The target was Mini-ribonuclease 3 from a Clostridiales bacterium.

Target sequence: MSCKASAPALAYLGDAVITLFARRFLLSLGIENPAVCSEESLLFVTATAQSAAYENIKDTLTQKEADIYRLGRNAKLTTPKSSTPLEYHRATGFEAIFGYLDSIGDTARAKELFSLAYSGVMEYIRTRHMVSYEINEAL

Starting minibinder sequence: DAAEFWLKIFIEAIKIMAEIFVKLYKKALEKGKDNEEAFEELYELLVEAIENPDEKSFRKFREKAREIARQ

Predicted complex (target, then binder):
């Protein structure tokens, strides 16, 4: 299916895609408590986190992905009363990339970019999970 | 900004790795085990993570620490 959605609509979809990937990752570590899962998810879904994650992939984007990013980033410039931080604009562009890839069914590329963008966060969470469950509990 | 976000993550990860090292070492002492070579390797991996902080260096430390914890 060709993508005809606006960049804000793609960012809306991308938010769900990123959240799904993050939750799958956390579940794969055995993090099943919803409150803990929600707290850990903040390292993936906040505007600050997504703006930082974009920096890890910005140079690996295809031209189309970069175009989608820019459209999403710039969409917030039309809101009537925003003191919206630059981070929100960058996060919107970042999310739009994932919305676009999902809308065209390119799950493999979406997973690849997710892994590149969040590899440091994922390793940090793996390490923290190890302290909390494997070392303190004397497995 | 992005640089500050990643620096904070890096610093917190190093603190956790140091905590893991100390806890494993204390546990080995309590059990009377001679794990000196394993802890020398773990220390070298901690230094590598401090000098070249990235997912790869953190993963190497974590995997070695897990190996020691399971002994």
């Amino acid at each position: 299916m060709s993508c005809k959605a606006s960049a804000p609509a793609l960012a809306y979809l991308g938010d769900a895609v990123i959240t799904l990937f993050a939750r799958r990752f956390l579940l794969s570590l055995g993090i099943e408590n919803p409150a803990v899962c929600s707290e850990e998810s903040l390292l993936f879904v906040t505007a600050t986190a997504q703006s930082a994650a974009y920096e890890n992939i910005k140079d690996t984007l295809t031209q189309k992905e970069a175009d989608i990013y820019r459209l999403g980033r710039n969409a917030k410039l039309t809101t009537p009363k925003s003191s919206t931080p630059l981070e929100y604009h960058r996060a919107t562009g970042f999310e739009a990339i994932f919305g676009y890839l999902d809308s065209i069914g390119d799950t493999a590329r979406a997973k690849e970019l997710f892994s590149l963008a969040y590899s440091g966060v994922m390793e940090y969470i793996r390490t923290r999970h190890m302290v909390s469950y494997e070392i303190n509990e004397a497995l | 900004d992005a640089a500050e976000f990643w620096l904070k993550i890096f610093i917190e990860a190093i603190k956790i790795m140091a905590e893991i090292f100390v806890k494993l070492y204390k546990k080995a002492l309590e059990k009377g085990k001679d794990n000196e070579e394993a802890f020398e390797e773990l220390y070298e991996l901690l230094v590598e993570a401090i000098e070249n902080p990235d997912e790869k260096s953190f993963r190497k430390f974590r995997e070695k620490a897990r190996e020691i914890a399971r002994q």

Every structure and binding effect described here was predicted by computer, and none was measured in an experiment.

The first design made two swaps in the binder, I11N+R66Q. In helix 1, I11 had no lasting contact with the target, while R66, in helix 3, formed a salt bridge with target E134. There was reason to expect that the pair made binding stronger, and it became the running best. N11 stayed out of the interface, and Q66 lay against target M130. Glutamine may have suited that partly nonpolar spot, though neither swap was tested alone.

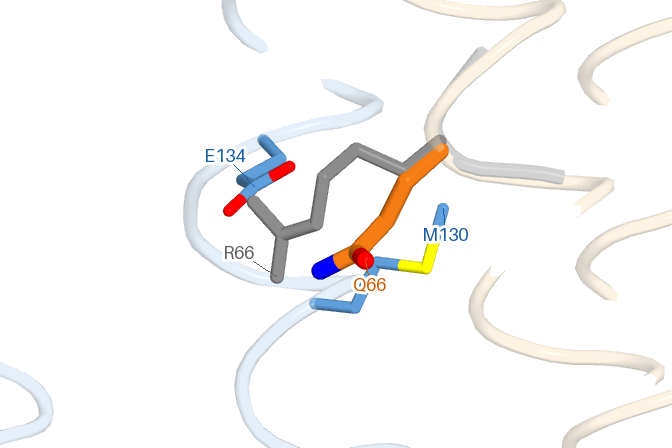
R66Q beside target M130 and E134, with the old side chain in gray, the new one in orange and target residues in blue. In every panel, a dashed line is a polar contact in that particular model; the text follows the consensus of the predictions, so the two can differ.

Next came D1E+I16M. At the binder's tip, the backbone of D1 hydrogen-bonded to target E87, and I16, in helix 1, nestled among target Y124, T127, R128 and V131. In the prediction, the pair seemed to hurt binding, so it was dropped. E1 only grazed E87, and M16 lost V131. Either loss could have mattered, and flexible methionine may have fitted less well than branched isoleucine.

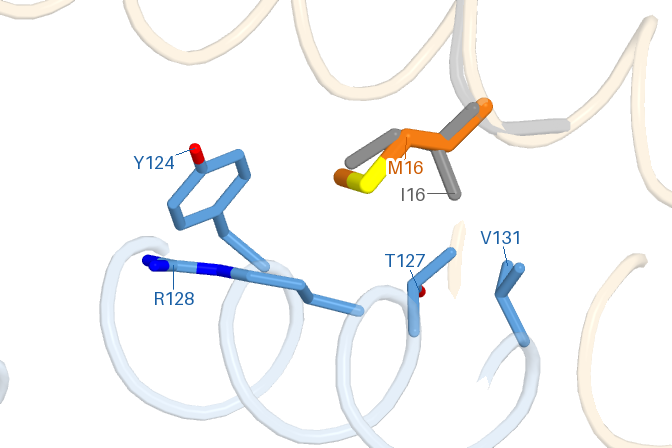
I16M with target Y124, T127, R128 and V131.

A2T+A65F enlarged two alanines: A2, in helix 1 against target A52, and A65, in helix 3 against target M130. These swaps made for a far worse predicted binder than the running best. T2 added target E55 and F65 reached target I135, while binder L24 traded I135 for target L139. The bulky ring may have displaced L24, though its effect could not be separated from the threonine's.

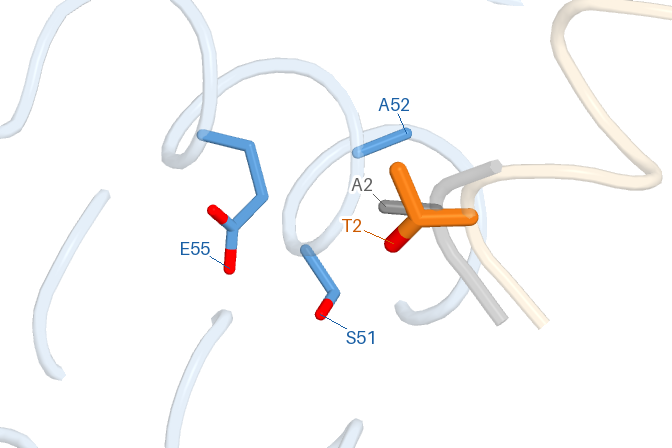
A2T with target S51, A52 and E55.

K23M changed a helix 1 lysine that leaned on target I135. The variant was predicted to bind about as well as the running best and was not kept. M23 leaned on the same isoleucine, suggesting that a long nonpolar stretch sufficed there, with or without a charge.

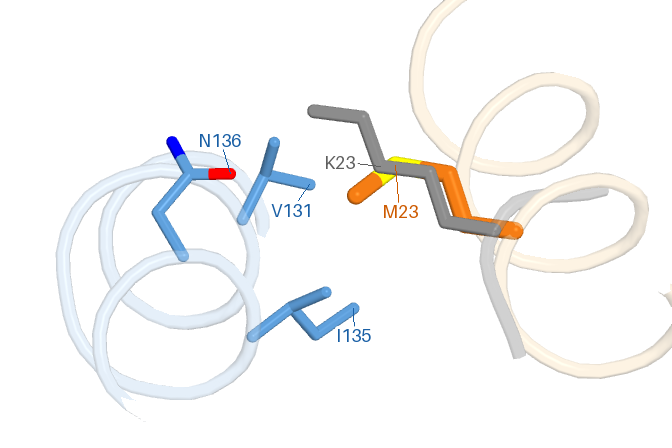
K23M with target V131, I135 and N136.

Now consider E12R+F58N. Binder E12, in helix 1, touched target Y124, and F58, in helix 3, touched target E123. There was reason to expect binding neither stronger nor weaker, and the running best stood. Both new residues kept the same partners. Unless two effects cancelled, neither the negative charge at 12 nor the ring at 58 was essential.

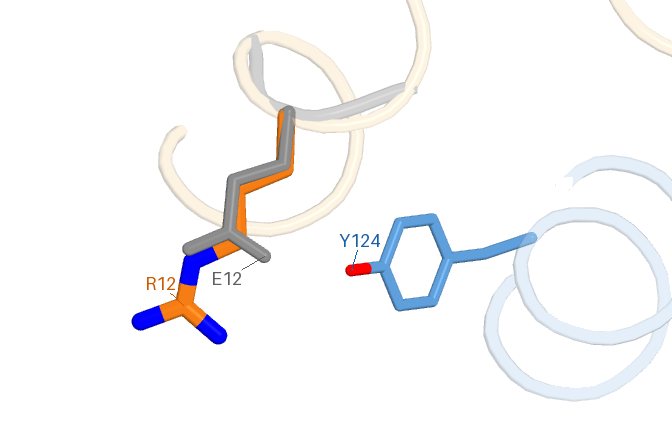
E12R with target Y124.

F58Y+R62Q changed two neighbours on helix 3. Both had touched target E123, with R62 forming a salt bridge to it while lying against the similarly charged target R126. The pair seemed to hurt predicted binding badly and was discarded. The binder could not be placed reliably, leaving no new contacts to inspect. The lost salt bridge was a plausible cause, though tyrosine may have contributed.

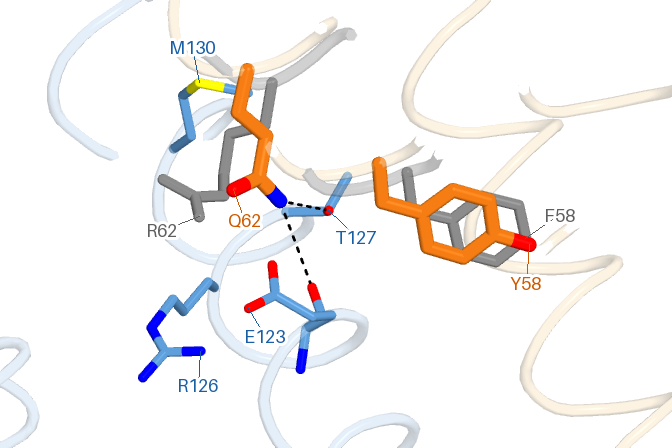
F58Y+R62Q with target E123, R126, T127 and M130.

I9V+Q66N took one carbon each from I9, in helix 1 against target Y124, and Q66, in helix 3 against target M130. That made for a much poorer modelled binder than the running best. No dependable arrangement of the complex emerged. Perhaps one or both shorter side chains fell short of their partners, but there were no contacts to confirm it.

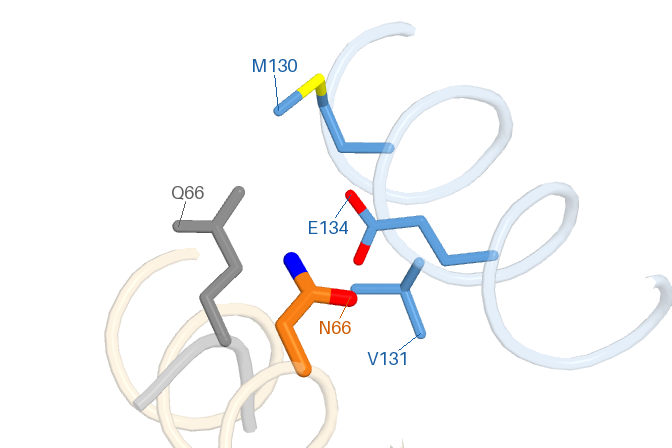
Q66N with target M130, V131 and E134.

K31W+R70H moved to the far ends of helices 1 and 3. K31 had no regular partner on the target, and R70 just brushed target E134. The variant was computed to bind worse and was set aside. Neither new residue held a contact, so the interface explained little. Removing two positive charges might have reduced attraction to the target's acidic end.

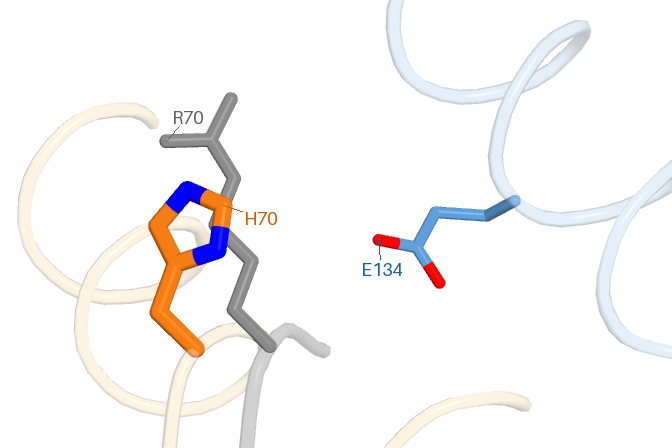
R70H with target E134.

E12P+I20L lay within helix 1, where E12 met target Y124 and I20 met target V131. There was reason to expect far weaker binding, and the running best remained. P12 kept Y124 and L20 added target M130 and I135, but binder W6 lost its hold on target A52 and V121. Proline lacks the backbone hydrogen that a mid-helix residue needs, so it may have distorted the helix and shifted W6.

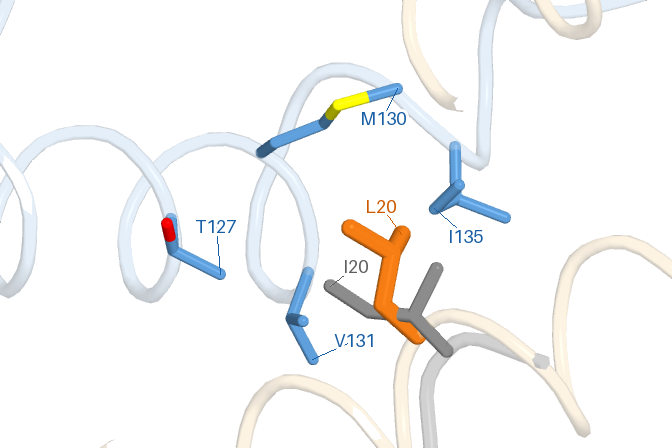
I20L with target T127, M130, V131 and I135.

E55P came alone, early in helix 3. Binder E55 had touched target S119 and E123, bringing two negative charges close together. The swap seemed to help predicted binding and joined the running best. P55 sat against target S119 and G120. Relief of the repulsion was a likely reason, and the first turn of a helix generally accommodates proline well.

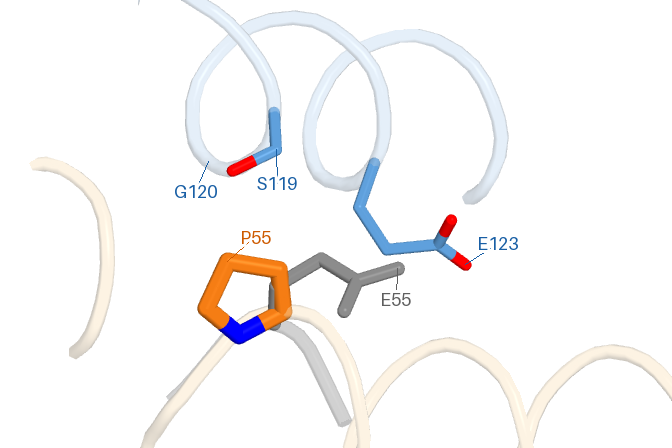
E55P with target S119, G120 and E123.

On that background came I16V+F58I. Binder I16 had contacted target Y124, T127 and R128, and F58 had rested on target E123. Together the swaps made for a better predicted binder, and both were carried forward. V16 gave up Y124, while I58 kept E123. Binder I9, A13 and R62 gained target V121, Y124 and T127, respectively, so the smaller side chains may have let the helices settle closer.

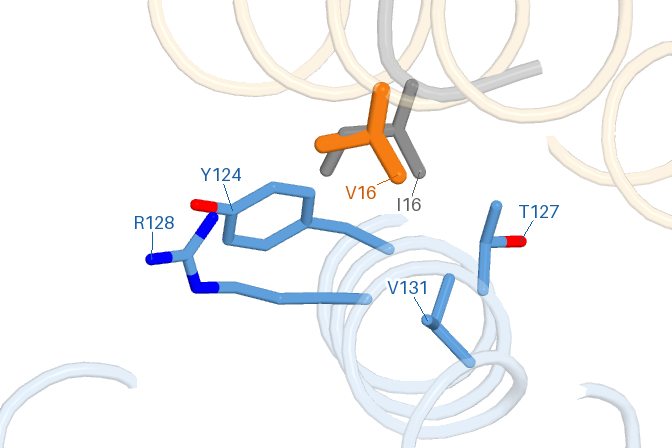
I16V with target Y124, T127, R128 and V131.

I58V+R62M returned to helix 3. I58 touched target E123, and R62 paired with that glutamate while lying along target R126 and T127. The variant was predicted to bind far worse and was left behind. It gave no trustworthy placement on the target. Methionine offered much of arginine's length without its charge, which again suggested a role for the salt bridge.

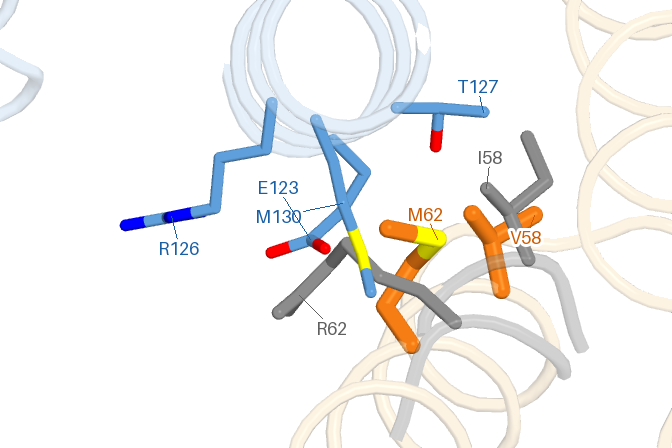
I58V+R62M with target E123, R126, T127 and M130.

F5M+W6S replaced two aromatics early in helix 1. F5 covered target A49, A52 and V121. W6 contacted target A52, N56, G120 and V121 and hydrogen-bonded to the A52 backbone. There was reason to expect much weaker binding than with the running best. M5 shifted toward target L43 and T48, and S6 hardly reached A52. This patch of mostly small target residues probably needed broad rings to cover it.

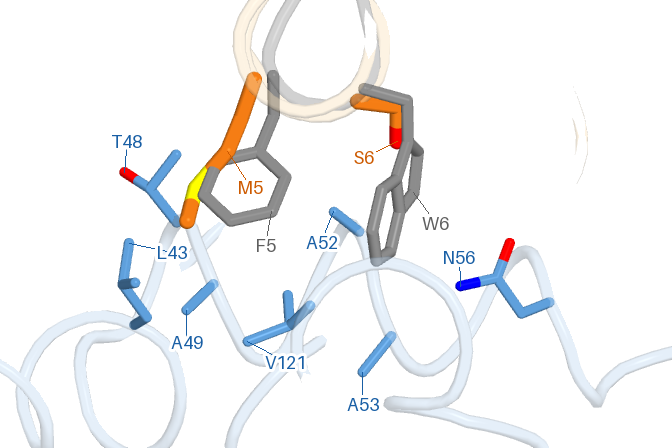
F5M+W6S with target L43, T48, A49, A52, A53, N56 and V121.

K23R exchanged one positive residue for another in helix 1, where the lysine now skimmed target V131, I135 and N136. The swap seemed binding-neutral in the prediction and was not adopted. R23 made only glancing contact with V131 and I135, presumably too little to matter.

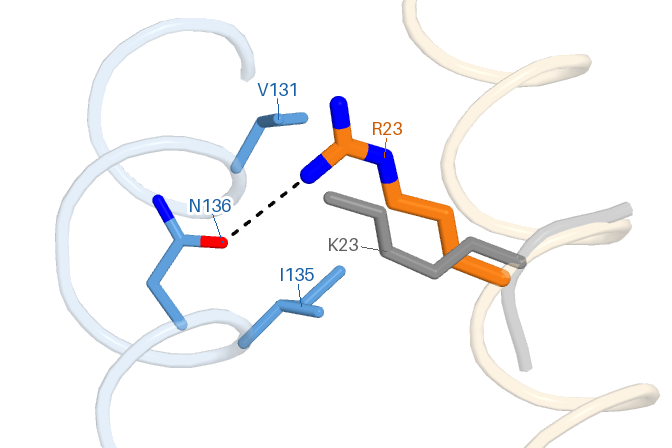
K23R with target V131, I135 and N136.

M17N+R62N placed an asparagine in each of helices 1 and 3. M17 had grazed target T127, while R62 had bridged to target E123 and touched target R126 and T127. The pair made for a far worse modelled binder and was dropped. N17 still grazed T127. N62 hydrogen-bonded to it and reached target M130, but the salt bridge was gone. That loss likely hurt, and a polar residue at 17 may also have unsettled the binder's core.

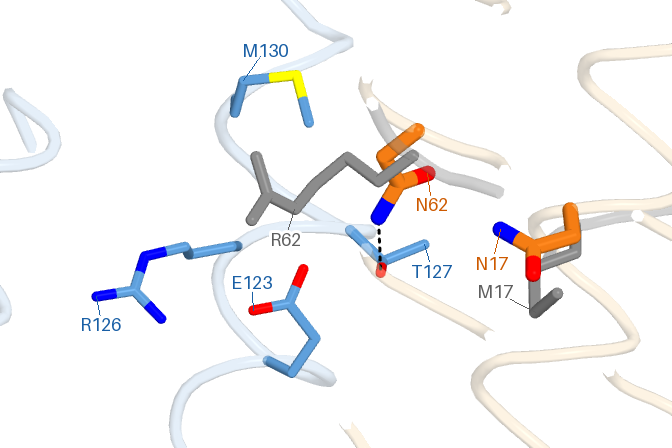
M17N+R62N with target E123, R126, T127 and M130.

Then came K23R+N35L. Binder K23 lightly touched target V131, I135 and N136, and N35, in a loop, had no stable contact. The variant was predicted to bind better and became the running best. R23 now pressed against I135 and hydrogen-bonded to N136, L35 brushed target L139, and binder K27 bonded to the backbone of target N136 and A138. Since K23R alone had been neutral, the leucine appeared to make the difference, perhaps by helping R23 and K27 engage the target's tail.

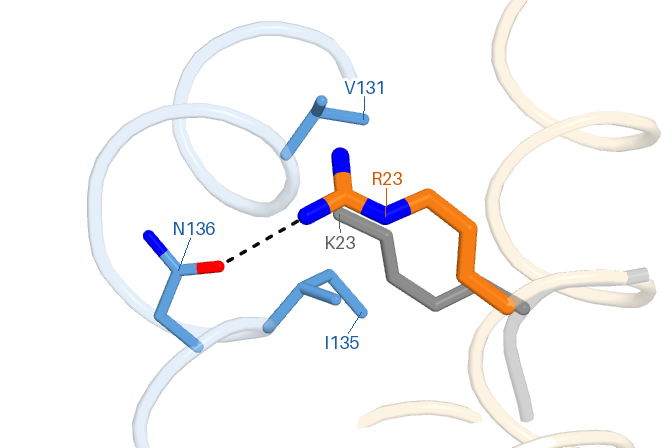
K23R with target V131, I135 and N136.

W6L+I68F changed the helix 1 tryptophan that spanned target A52, N56, G120 and V121, along with a helix 3 isoleucine that skimmed target L139. There was reason to expect weaker binding, so the running best stayed. F68 still only skimmed L139, while L6 kept just A52 and lost the hydrogen bond to its backbone. Leucine, with neither the broad ring nor its NH group, was the likelier cause.

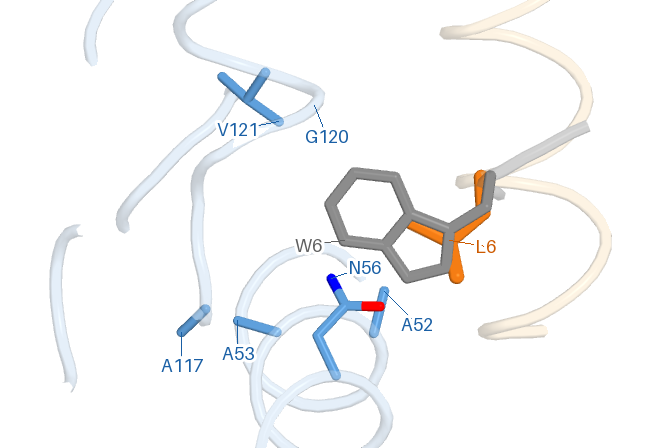
W6L with target A52, A53, N56, A117, G120 and V121.

V16I+P55A altered V16, in helix 1 against target T127 and R128, and P55, in helix 3 against target S119 and G120. The pair seemed to leave predicted binding about the same and was not taken up. I16 added target Y124 and V131, A55 kept only S119, and binder R62 lost T127. Gains and losses may have balanced, and alanine, like proline, placed no negative charge beside target E123.

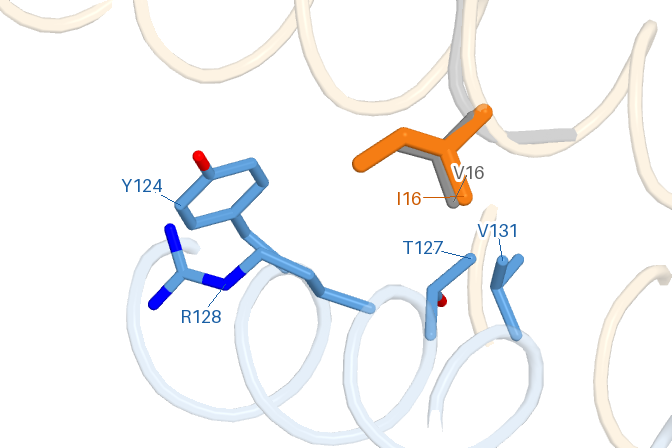
V16I with target Y124, T127, R128 and V131.

The overall best design therefore carried I11N+I16V+K23R+N35L+E55P+F58I+R66Q. It was predicted to bind far better than the start, and its interface was modelled with confidence.

Final sequence: DAAEFWLKIFNEAIKVMAEIFVRLYKKALEKGKDLEEAFEELYELLVEAIENPDPKSIRKFREKAQEIARQ

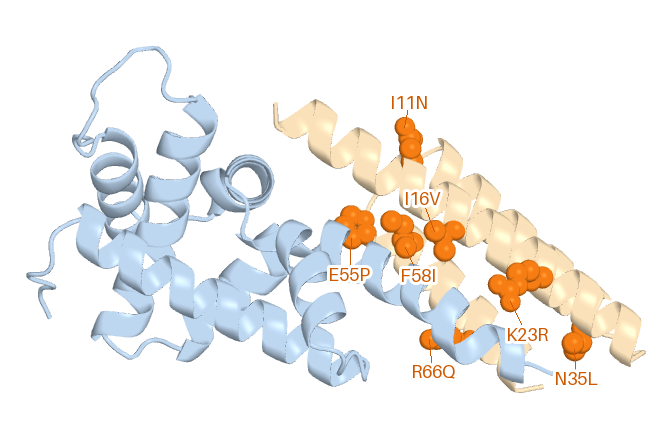
The whole final complex, with the target in pale blue, the binder in pale orange and side chains that differ from the start as orange spheres.

So what did this target want from a binder? Along helix 1, the predictions favored aromatics at 5 and 6 over target A52 and V121, especially tryptophan at 6 with its hydrogen bond. Branched nonpolar residues at 9, 16 and 20 followed the target helix from Y124 to I135, with valine or isoleucine serving at 16. Near the target's tail, binder R23 and K27 supplied hydrogen bonds once leucine occupied loop position 35.

Along helix 3, the predictions favored arginine at 62 facing target E123, and an uncharged residue such as proline at 55. Position 58 appeared tolerant, while alanine at 65 and glutamine at 66 suited target M130. They argued against an acid at 55, proline in the middle of helix 1, a smaller residue at 6, bulk at 65, shortening 9 and 66 together, and replacing R62. Of those warnings, only the one at 55 rested on a swap made alone.